Nanobody substitutions against an arginyl-tRNA synthetase

The target is arginyl-tRNA synthetase from Halanaerobacter jeridensis, possibly just one domain of it. The site is mostly helical and mixes charged, polar and hydrophobic side chains.

Target sequence: MFLTQGQARWVFHTKAITKLESDFIVQAQDLEEVFIINQAEEFATELYKLALKYENLKLKKYAKELQQDLDVFNVEGAKSKVSQFEEIINGLKEK

Starting nanobody: EVQLVESGGGLVQAGGSLRLSCAASGFIFSLAKMTWYRQAPGKEREWVAAINSLGQTAYADSVKGRFTISRDNSKNTVYLQMNSLKPEDTAVYYCNVLLILPGDERVNYWGQGTQVTVSS

The two are predicted to dock like this:
Amino acid sequence: MFLTQGQARWVFHTKAITKLESDFIVQAQDLEEVFIINQAEEFATELYKLALKYENLKLKKYAKELQQDLDVFNVEGAKSKVSQFEEIINGLKEK
Amino acid sequence: EVQLVESGGGLVQAGGSLRLSCAASGFIFSLAKMTWYRQAPGKEREWVAAINSLGQTAYADSVKGRFTISRDNSKNTVYLQMNSLKPEDTAVYYCNVLLILPGDERVNYWGQGTQVTVSS
């Protein structure tokens, strides 16, 4: 199947969404049940790498802000951002 | 050439105290977040305590109220004061630094560890 630049961008976003829903959703759910700082840091760092790979500015900003909360031990802010993760993914799906 | 050297481990009776030290070099210590981890035999490495460049601290629930992390920027050293030690605190304790390199790359560096053994 040939992919044009528009189709390549769509396929690129779909692959990113699939990975977010298969791997990262479970991690976010685990962090909501038991928040562990180093696991949250790992989640945010891997998410930031994914955002760079797929050039997604919204996800990049979210991941970076989560990292910043964790860097200063703002646990309340970090927990709040983790609870918003599903909304972030839903916002990345094409409207 | 990041180097982290832990010291101060040993054998201690339950209820006793130990003070661990981590001497650091190869980076700007005053700007770094320093962390203590531990690993007991047959278990995964566990986050214990951290102190950032602002002196803010955080602790695992299992050690809150018993352990105190501190830093001395003039000596490039981070400390872990461990009081009211329990046999379950038995582990190799590792010092860690997270550095943010050019391009927002986050890299962890580890010491070789110091053994803490708490006997009943």
């Amino acid at each position: 199947m040939f992919l044009t630049q528009g189709q390549a961008r769509w396929v690129f976003h779909t692959k990113a969404i699939t990975k977010l829903e298969s791997d990262f959703i479970v991690q976010a759910q685990d962090l909501e049940e038991v928040f562990i700082i180093n696991q949250a840091e790992e989640f945010a760092t891997e998410l930031y790498k994914l955002a760079l790979k797929y050039e997604n500015l919204k996800l990049k900003k979210y991941a970076k802000e989560l990292q910043q909360d964790l860097d200063v031990f703002n646990v309340e802010g970090a927990k709040s951002k983790v609870s918003q993760f599903e909304e972030i993914i839903n916002g990345l799906k094409e409207k | 050439e990041v180097q982290l050297v832990e010291s101060g481990g040993g054998l201690v009776q339950a209820g006793g105290s130990l003070r661990l030290s981590c001497a650091a070099s190869g980076f700007i210590f005053s700007l770094a977040k320093m962390t203590w981890y531990r690993q007991a035999p047959g278990k995964e490495r566990e986050w214990v305590a951290a102190i950032n460049s602002l002196g803010q601290t955080a602790y695992a629930d299992s050690v809150k109220g018993r352990f105190t992390i501190s830093r001395d920027n003039s000596k490039n050293t981070v400390y872990l004061q461990m009081n009211s030690l329990k046999p379950e605190d038995t582990a190799v304790y590792y010092c860690n630094v997270l550095l943010i390199l050019p391009g927002d790359e986050r890299v962890n560096y580890w010491g070789q560890g110091t053994q803490v053994t708490v006997s009943s």

Both chains are numbered sequentially, without an antibody numbering scheme. All structures and binding outcomes are in silico predictions, reflecting a model's assessment of the interface rather than measurement.

On the target, the site comprised helical residues I37, N38, E41, T45, Y48, K64, Q67, D71 and V72, plus F73 in a loop. The nanobody's framework W47 rested against I37 and N38, its CDR1 reached E41, its CDR2 gathered around F73, and its CDR3 met Y48, K64, Q67 and D71. Each step substituted nanobody residues in the running best, initially the starting design.

1. T to F at position 57 and L to Q at position 98 outperformed the start in silico, giving a new running best. In CDR2, F57 only grazed the target's F73, as T57 had, and CDR3 position 98 made no lasting contact before or after. The contacts do not explain the gain.

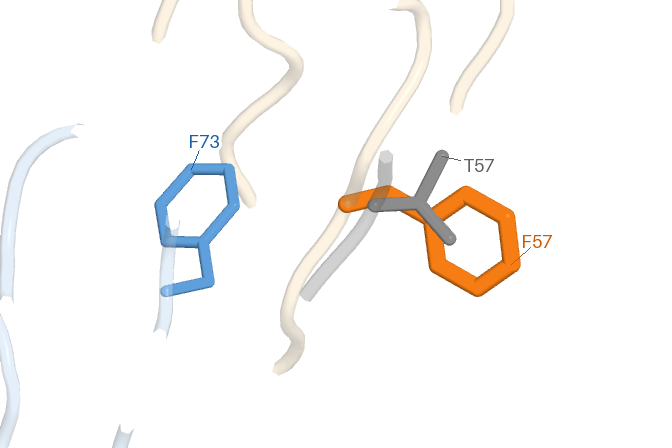
T to F at position 57 beside the target's F73, with the old side chain gray, the new one orange and target residues blue. Only one of the repeated predictions is pictured each time, with dashes for its possible hydrogen bonds; the text follows the consensus of the predictions, so the two can differ.

2. With I to T at position 28 and D to N at position 104, the design outperformed the running best in silico and replaced it. CDR1 position 28 stayed off the interface. In CDR3, D104 had hydrogen-bonded to the target's Y48 and formed a salt bridge with K64, whereas N104 packed against both and hydrogen-bonded to K64 and Q67. An amide, which both donates and accepts hydrogen bonds, may suit this patch, though neither substitution was tried alone.

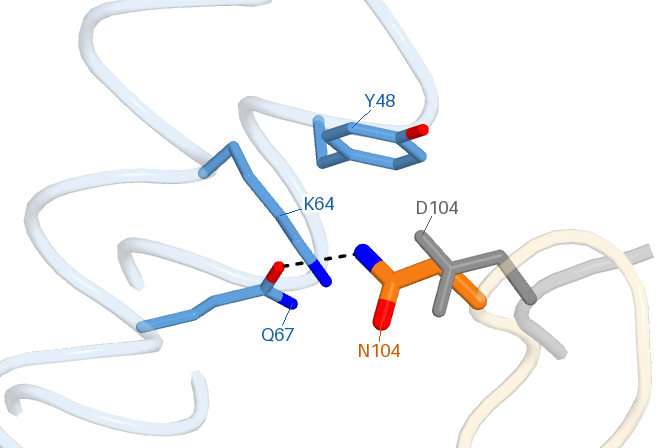
D to N at position 104, with the target's Y48, K64 and Q67.

3. F to W at position 57 and G to L at position 103 roughly matched the running best in silico, and were not kept. Position 57 still only brushed the target's F73, and CDR3 position 103 its Y48, so the added bulk apparently found little to grip.

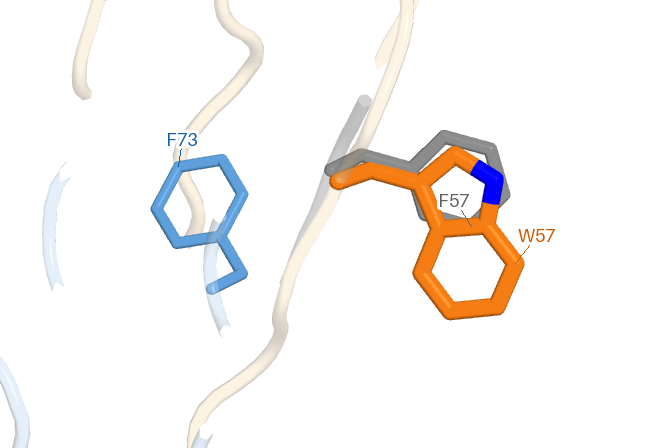
F to W at position 57, near the target's F73.

4. A to K at position 50 and A to G at position 58 underperformed badly in silico. Both CDR2 alanines had packed against the target's F73, and the variant could not be placed reliably. A long, charged lysine may crowd that ring, while glycine removes a packing methyl group.

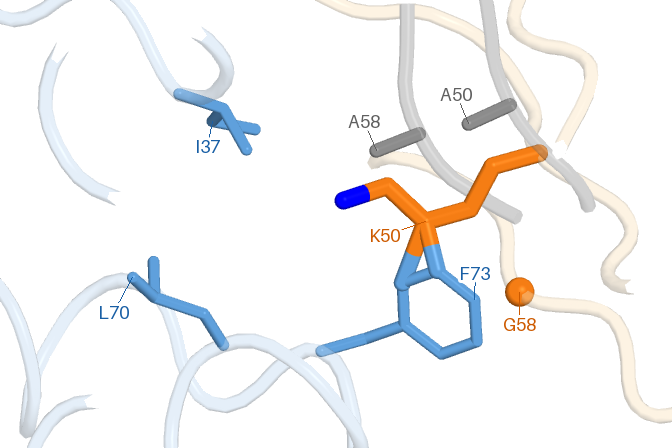
A to K at position 50 and A to G at position 58, with the target's I37, L70 and F73.

5. Pairing N to M at position 52 with G to I at position 103 underperformed by a wide margin in silico, leaving the binding mode uncertain. N52 in CDR2 had hydrogen-bonded to the backbone of the target's D71 and leaned on F73. Methionine is poorly suited to that bond, a likelier cause given that leucine was tolerated at 103 in step 3.

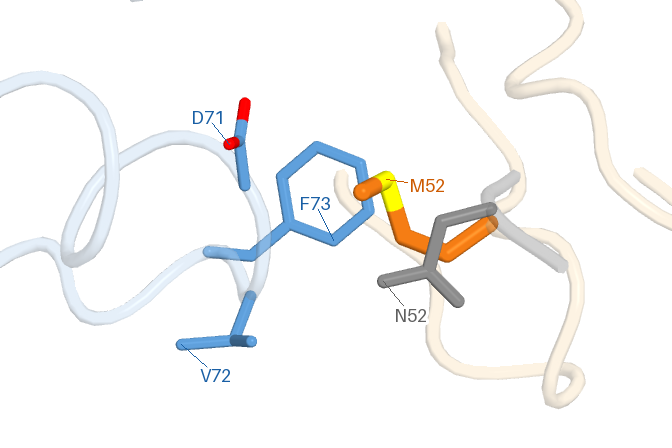
N to M at position 52, laid onto the earlier design's pose, with the target's D71, V72 and F73.

6. I to V at position 100 and R to T at position 106, both in CDR3, sharply underperformed in silico. No dependable complex emerged. I100 had merely skimmed the target's D71, but R106 had formed a salt bridge with it and packed against Q67, despite the like charge of K64 nearby. Threonine lacks the reach and charge for that role.

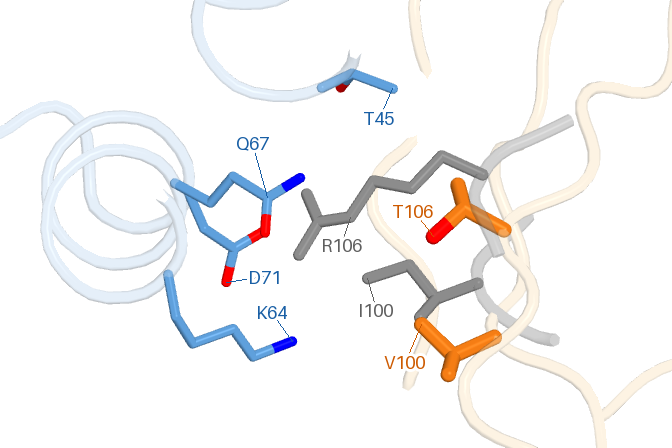
R to T at position 106 and I to V at position 100, with the target's T45, K64, Q67 and D71.

7. The variant with K to N at position 33 and N to Q at position 104 underperformed heavily in silico and had no trustworthy placement. Neutral asparagine could not reproduce the salt bridge from K33 in CDR1 to the target's E41. Glutamine's extra carbon may also have misaligned the hydrogen bonds to the target's K64 and Q67.

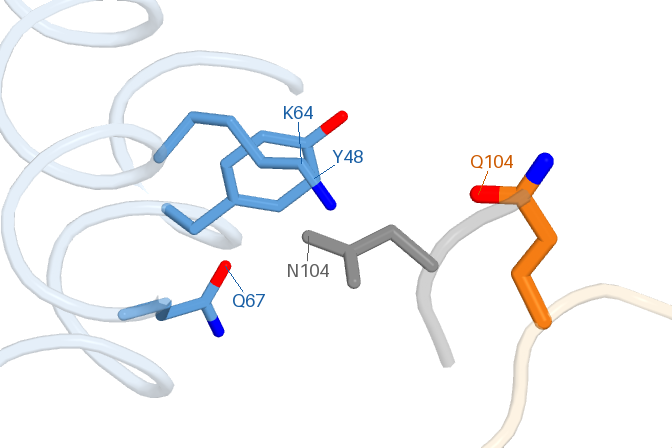
N to Q at position 104, laid onto the earlier design's pose, with the target's Y48, K64 and Q67.

8. Q to E at position 56 and N to D at position 104 greatly underperformed in silico. Q56 in CDR2 had packed against the target's V72 and F73, and E56 kept only F73. D104 regained its original bonds but lacked the one to the target's Q67. That loss, or placing an acid beside hydrophobic residues, could be responsible.

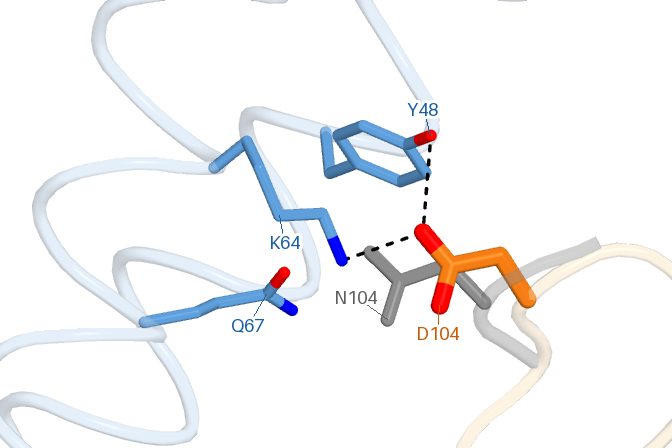
N to D at position 104, with the target's Y48, K64 and Q67.

9. Combining I to E at position 100 with N to F at position 104 underperformed severely in silico. Position 100 shifted its faint contact from the target's D71 to K64. F104 still packed against the target's Y48 but lost the hydrogen bonds to K64 and Q67, suggesting that aromatic packing was a poor replacement.

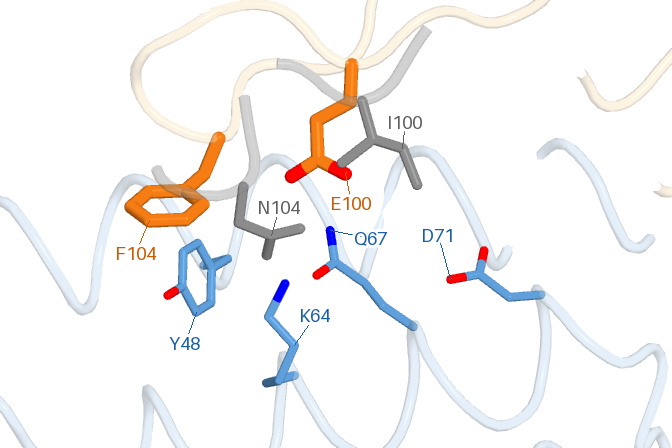
N to F at position 104 and I to E at position 100, with the target's Y48, K64, Q67 and D71.

10. F to E at position 57 and Q to R at position 98 strongly underperformed in silico. Position 57 remained at the edge of the target's F73, while R98 gained a salt bridge to E41 that Q98 had lacked. The contacts leave the loss unexplained, although R98 may have competed with the nanobody's K33 for that acid.

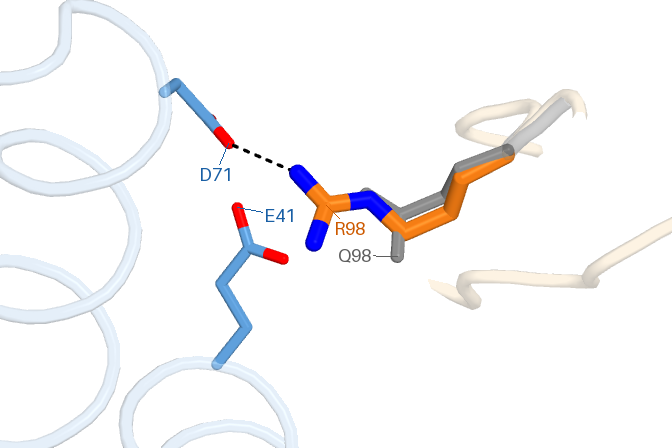
Q to R at position 98, with the target's E41 and D71.

11. With K to P at position 33 and I to L at position 51, the design underperformed drastically in silico, and its orientation was unclear. I51 in CDR2 had scarcely met the target's F73. Proline removed the charge that paired with the target's E41 and may have distorted CDR1.

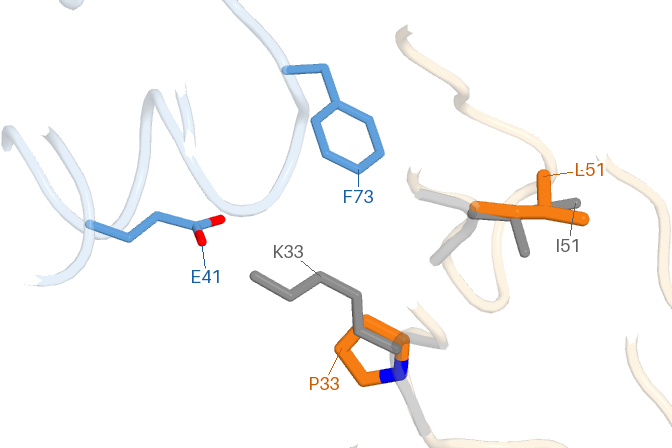
K to P at position 33 and I to L at position 51, laid onto the earlier design's pose, with the target's E41 and F73.

12. G to S at position 103 and R to N at position 106 underperformed by far in silico, yielding no reliable complex. G103 had little contact with the target's Y48 to lose, so suspicion falls on replacing R106, whose salt bridge to the target's D71 asparagine cannot make.

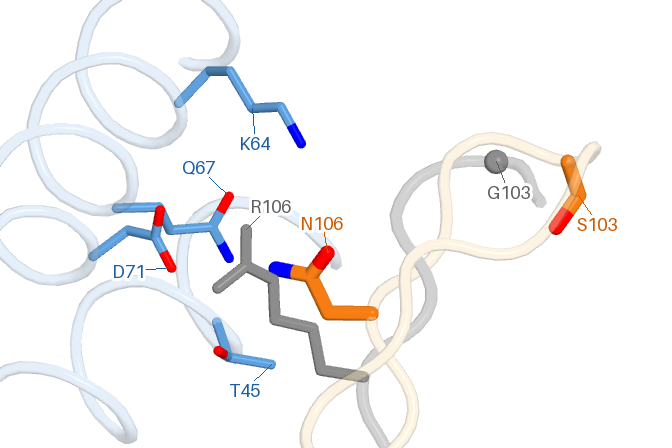
R to N at position 106 and G to S at position 103, with the target's T45, K64, Q67 and D71.

13. N to K at position 104 and R to I at position 106 underperformed steeply in silico, without a credible binding mode. Lysine put a positive charge where N104 had hydrogen-bonded to the target's K64, inviting repulsion, and isoleucine could not pair with its D71. Either could account for the drop.

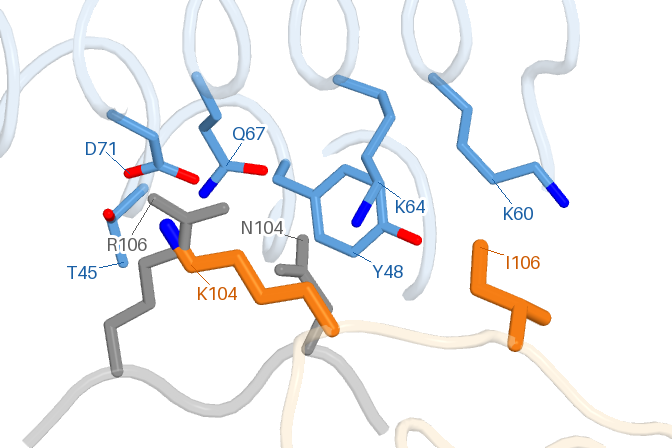
N to K at position 104 and R to I at position 106, with the target's T45, Y48, K60, K64, Q67 and D71.

14. A to G at position 32 and F to S at position 57 outperformed in silico and were carried forward. CDR1 position 32 had no lasting contact either way, and S57 grazed the target's F73 as F57 had. The contacts offer no explanation, but an aromatic ring at 57 was evidently dispensable.

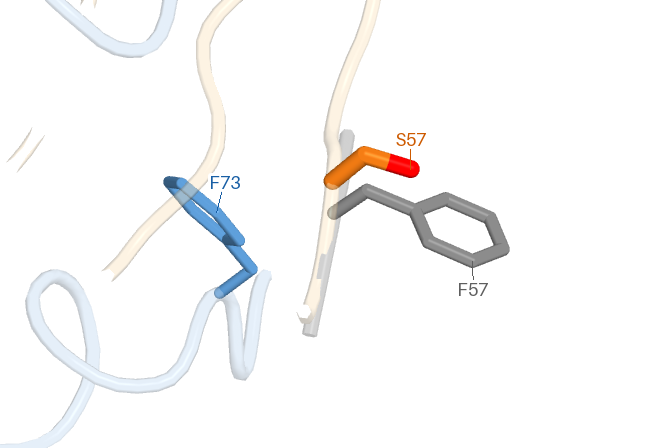
F to S at position 57, near the target's F73.

15. A to I at position 58 and I to W at position 100 underperformed the new running best by a large margin in silico. I58 added the target's I37 to its F73 contact, and W100 pressed against D71, which I100 had only skimmed. Meanwhile, the nanobody's Q56 lost the target's V72, so the extra bulk may have disturbed the fit.

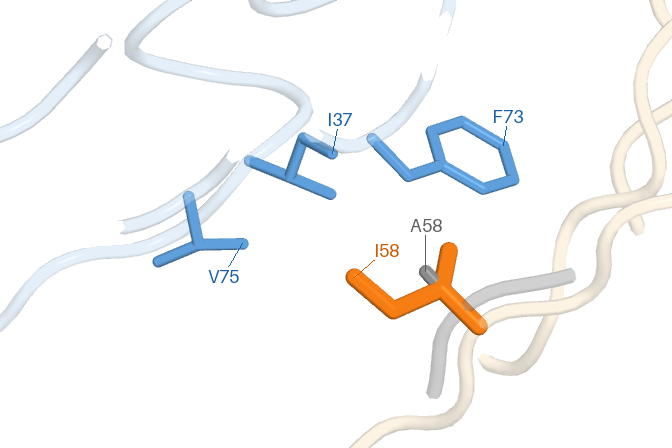
A to I at position 58, with the target's I37, F73 and V75.

16. K to Y at position 33 and S to T at position 57 underperformed in silico. Y33 traded the salt bridge with the target's E41 for a hydrogen bond and packed against F73, while position 57 stayed peripheral. Retaining a bond to E41 may explain why the loss was milder than with asparagine or proline at 33.

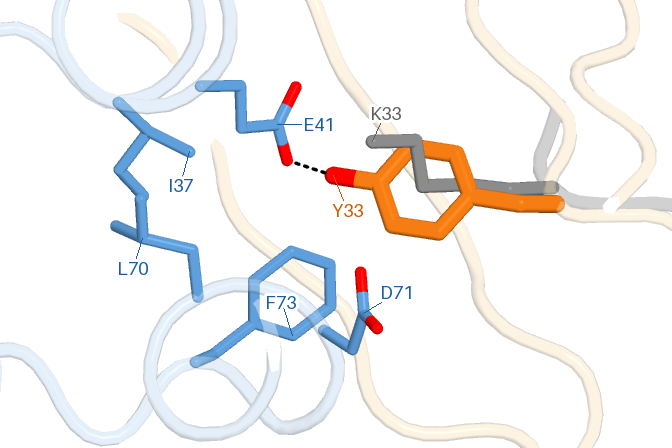
K to Y at position 33, with the target's I37, E41, L70, D71 and F73.

17. N to R at position 52 and G to I at position 103 underperformed dramatically in silico, and the complex was poorly defined. Arginine may be too long to reproduce N52's hydrogen bond to the backbone of the target's D71. However, I103 also appeared in step 5 and could explain both losses.

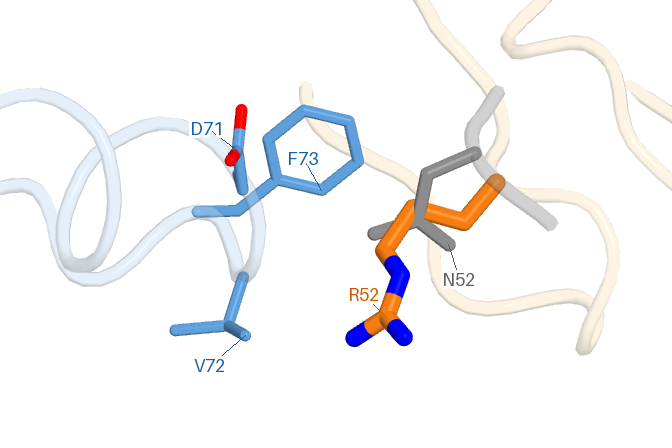
N to R at position 52, with the target's D71, V72 and F73.

The overall best came from step 14 and differed from the start by T28, G32, S57, Q98 and N104. It far outperformed the start in silico, with moderate confidence in its predicted interface.

Final nanobody: EVQLVESGGGLVQAGGSLRLSCAASGFTFSLGKMTWYRQAPGKEREWVAAINSLGQSAYADSVKGRFTISRDNSKNTVYLQMNSLKPEDTAVYYCNVQLILPGNERVNYWGQGTQVTVSS

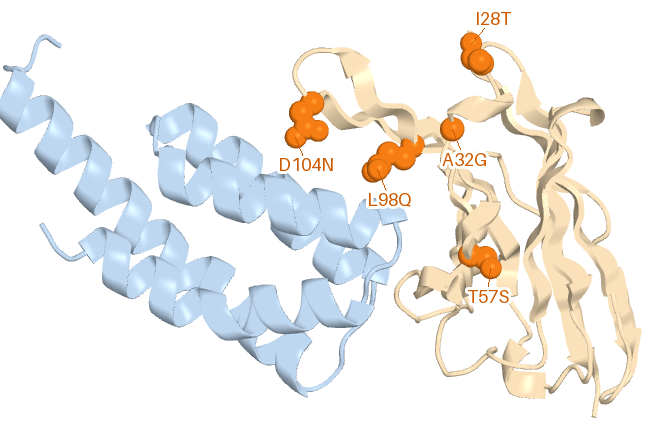
The final complex, with the target pale blue, the nanobody pale orange and side chains that differ from the start as orange spheres.

Because substitutions came in pairs, individual preferences remain inferences. The predictions favor two positive anchors on the binder, K33 for the target's E41 and R106 for its D71. They also favor short amides, with N52 bonding to the target's D71 backbone and N104 to its K64 and Q67. Around the target's F73, they favor small A50 and A58 alongside neutral Q56. Framework Y37 and W47, never varied, supplied aromatic packing against the target's N38, with W47 also covering I37.

The predictions argue against removing either anchor, crowding the target's F73, putting acids at binder positions 56, 57 or 100, or placing a charged, longer or aromatic side chain at 104. Extra contacts alone did not ensure stronger predicted binding.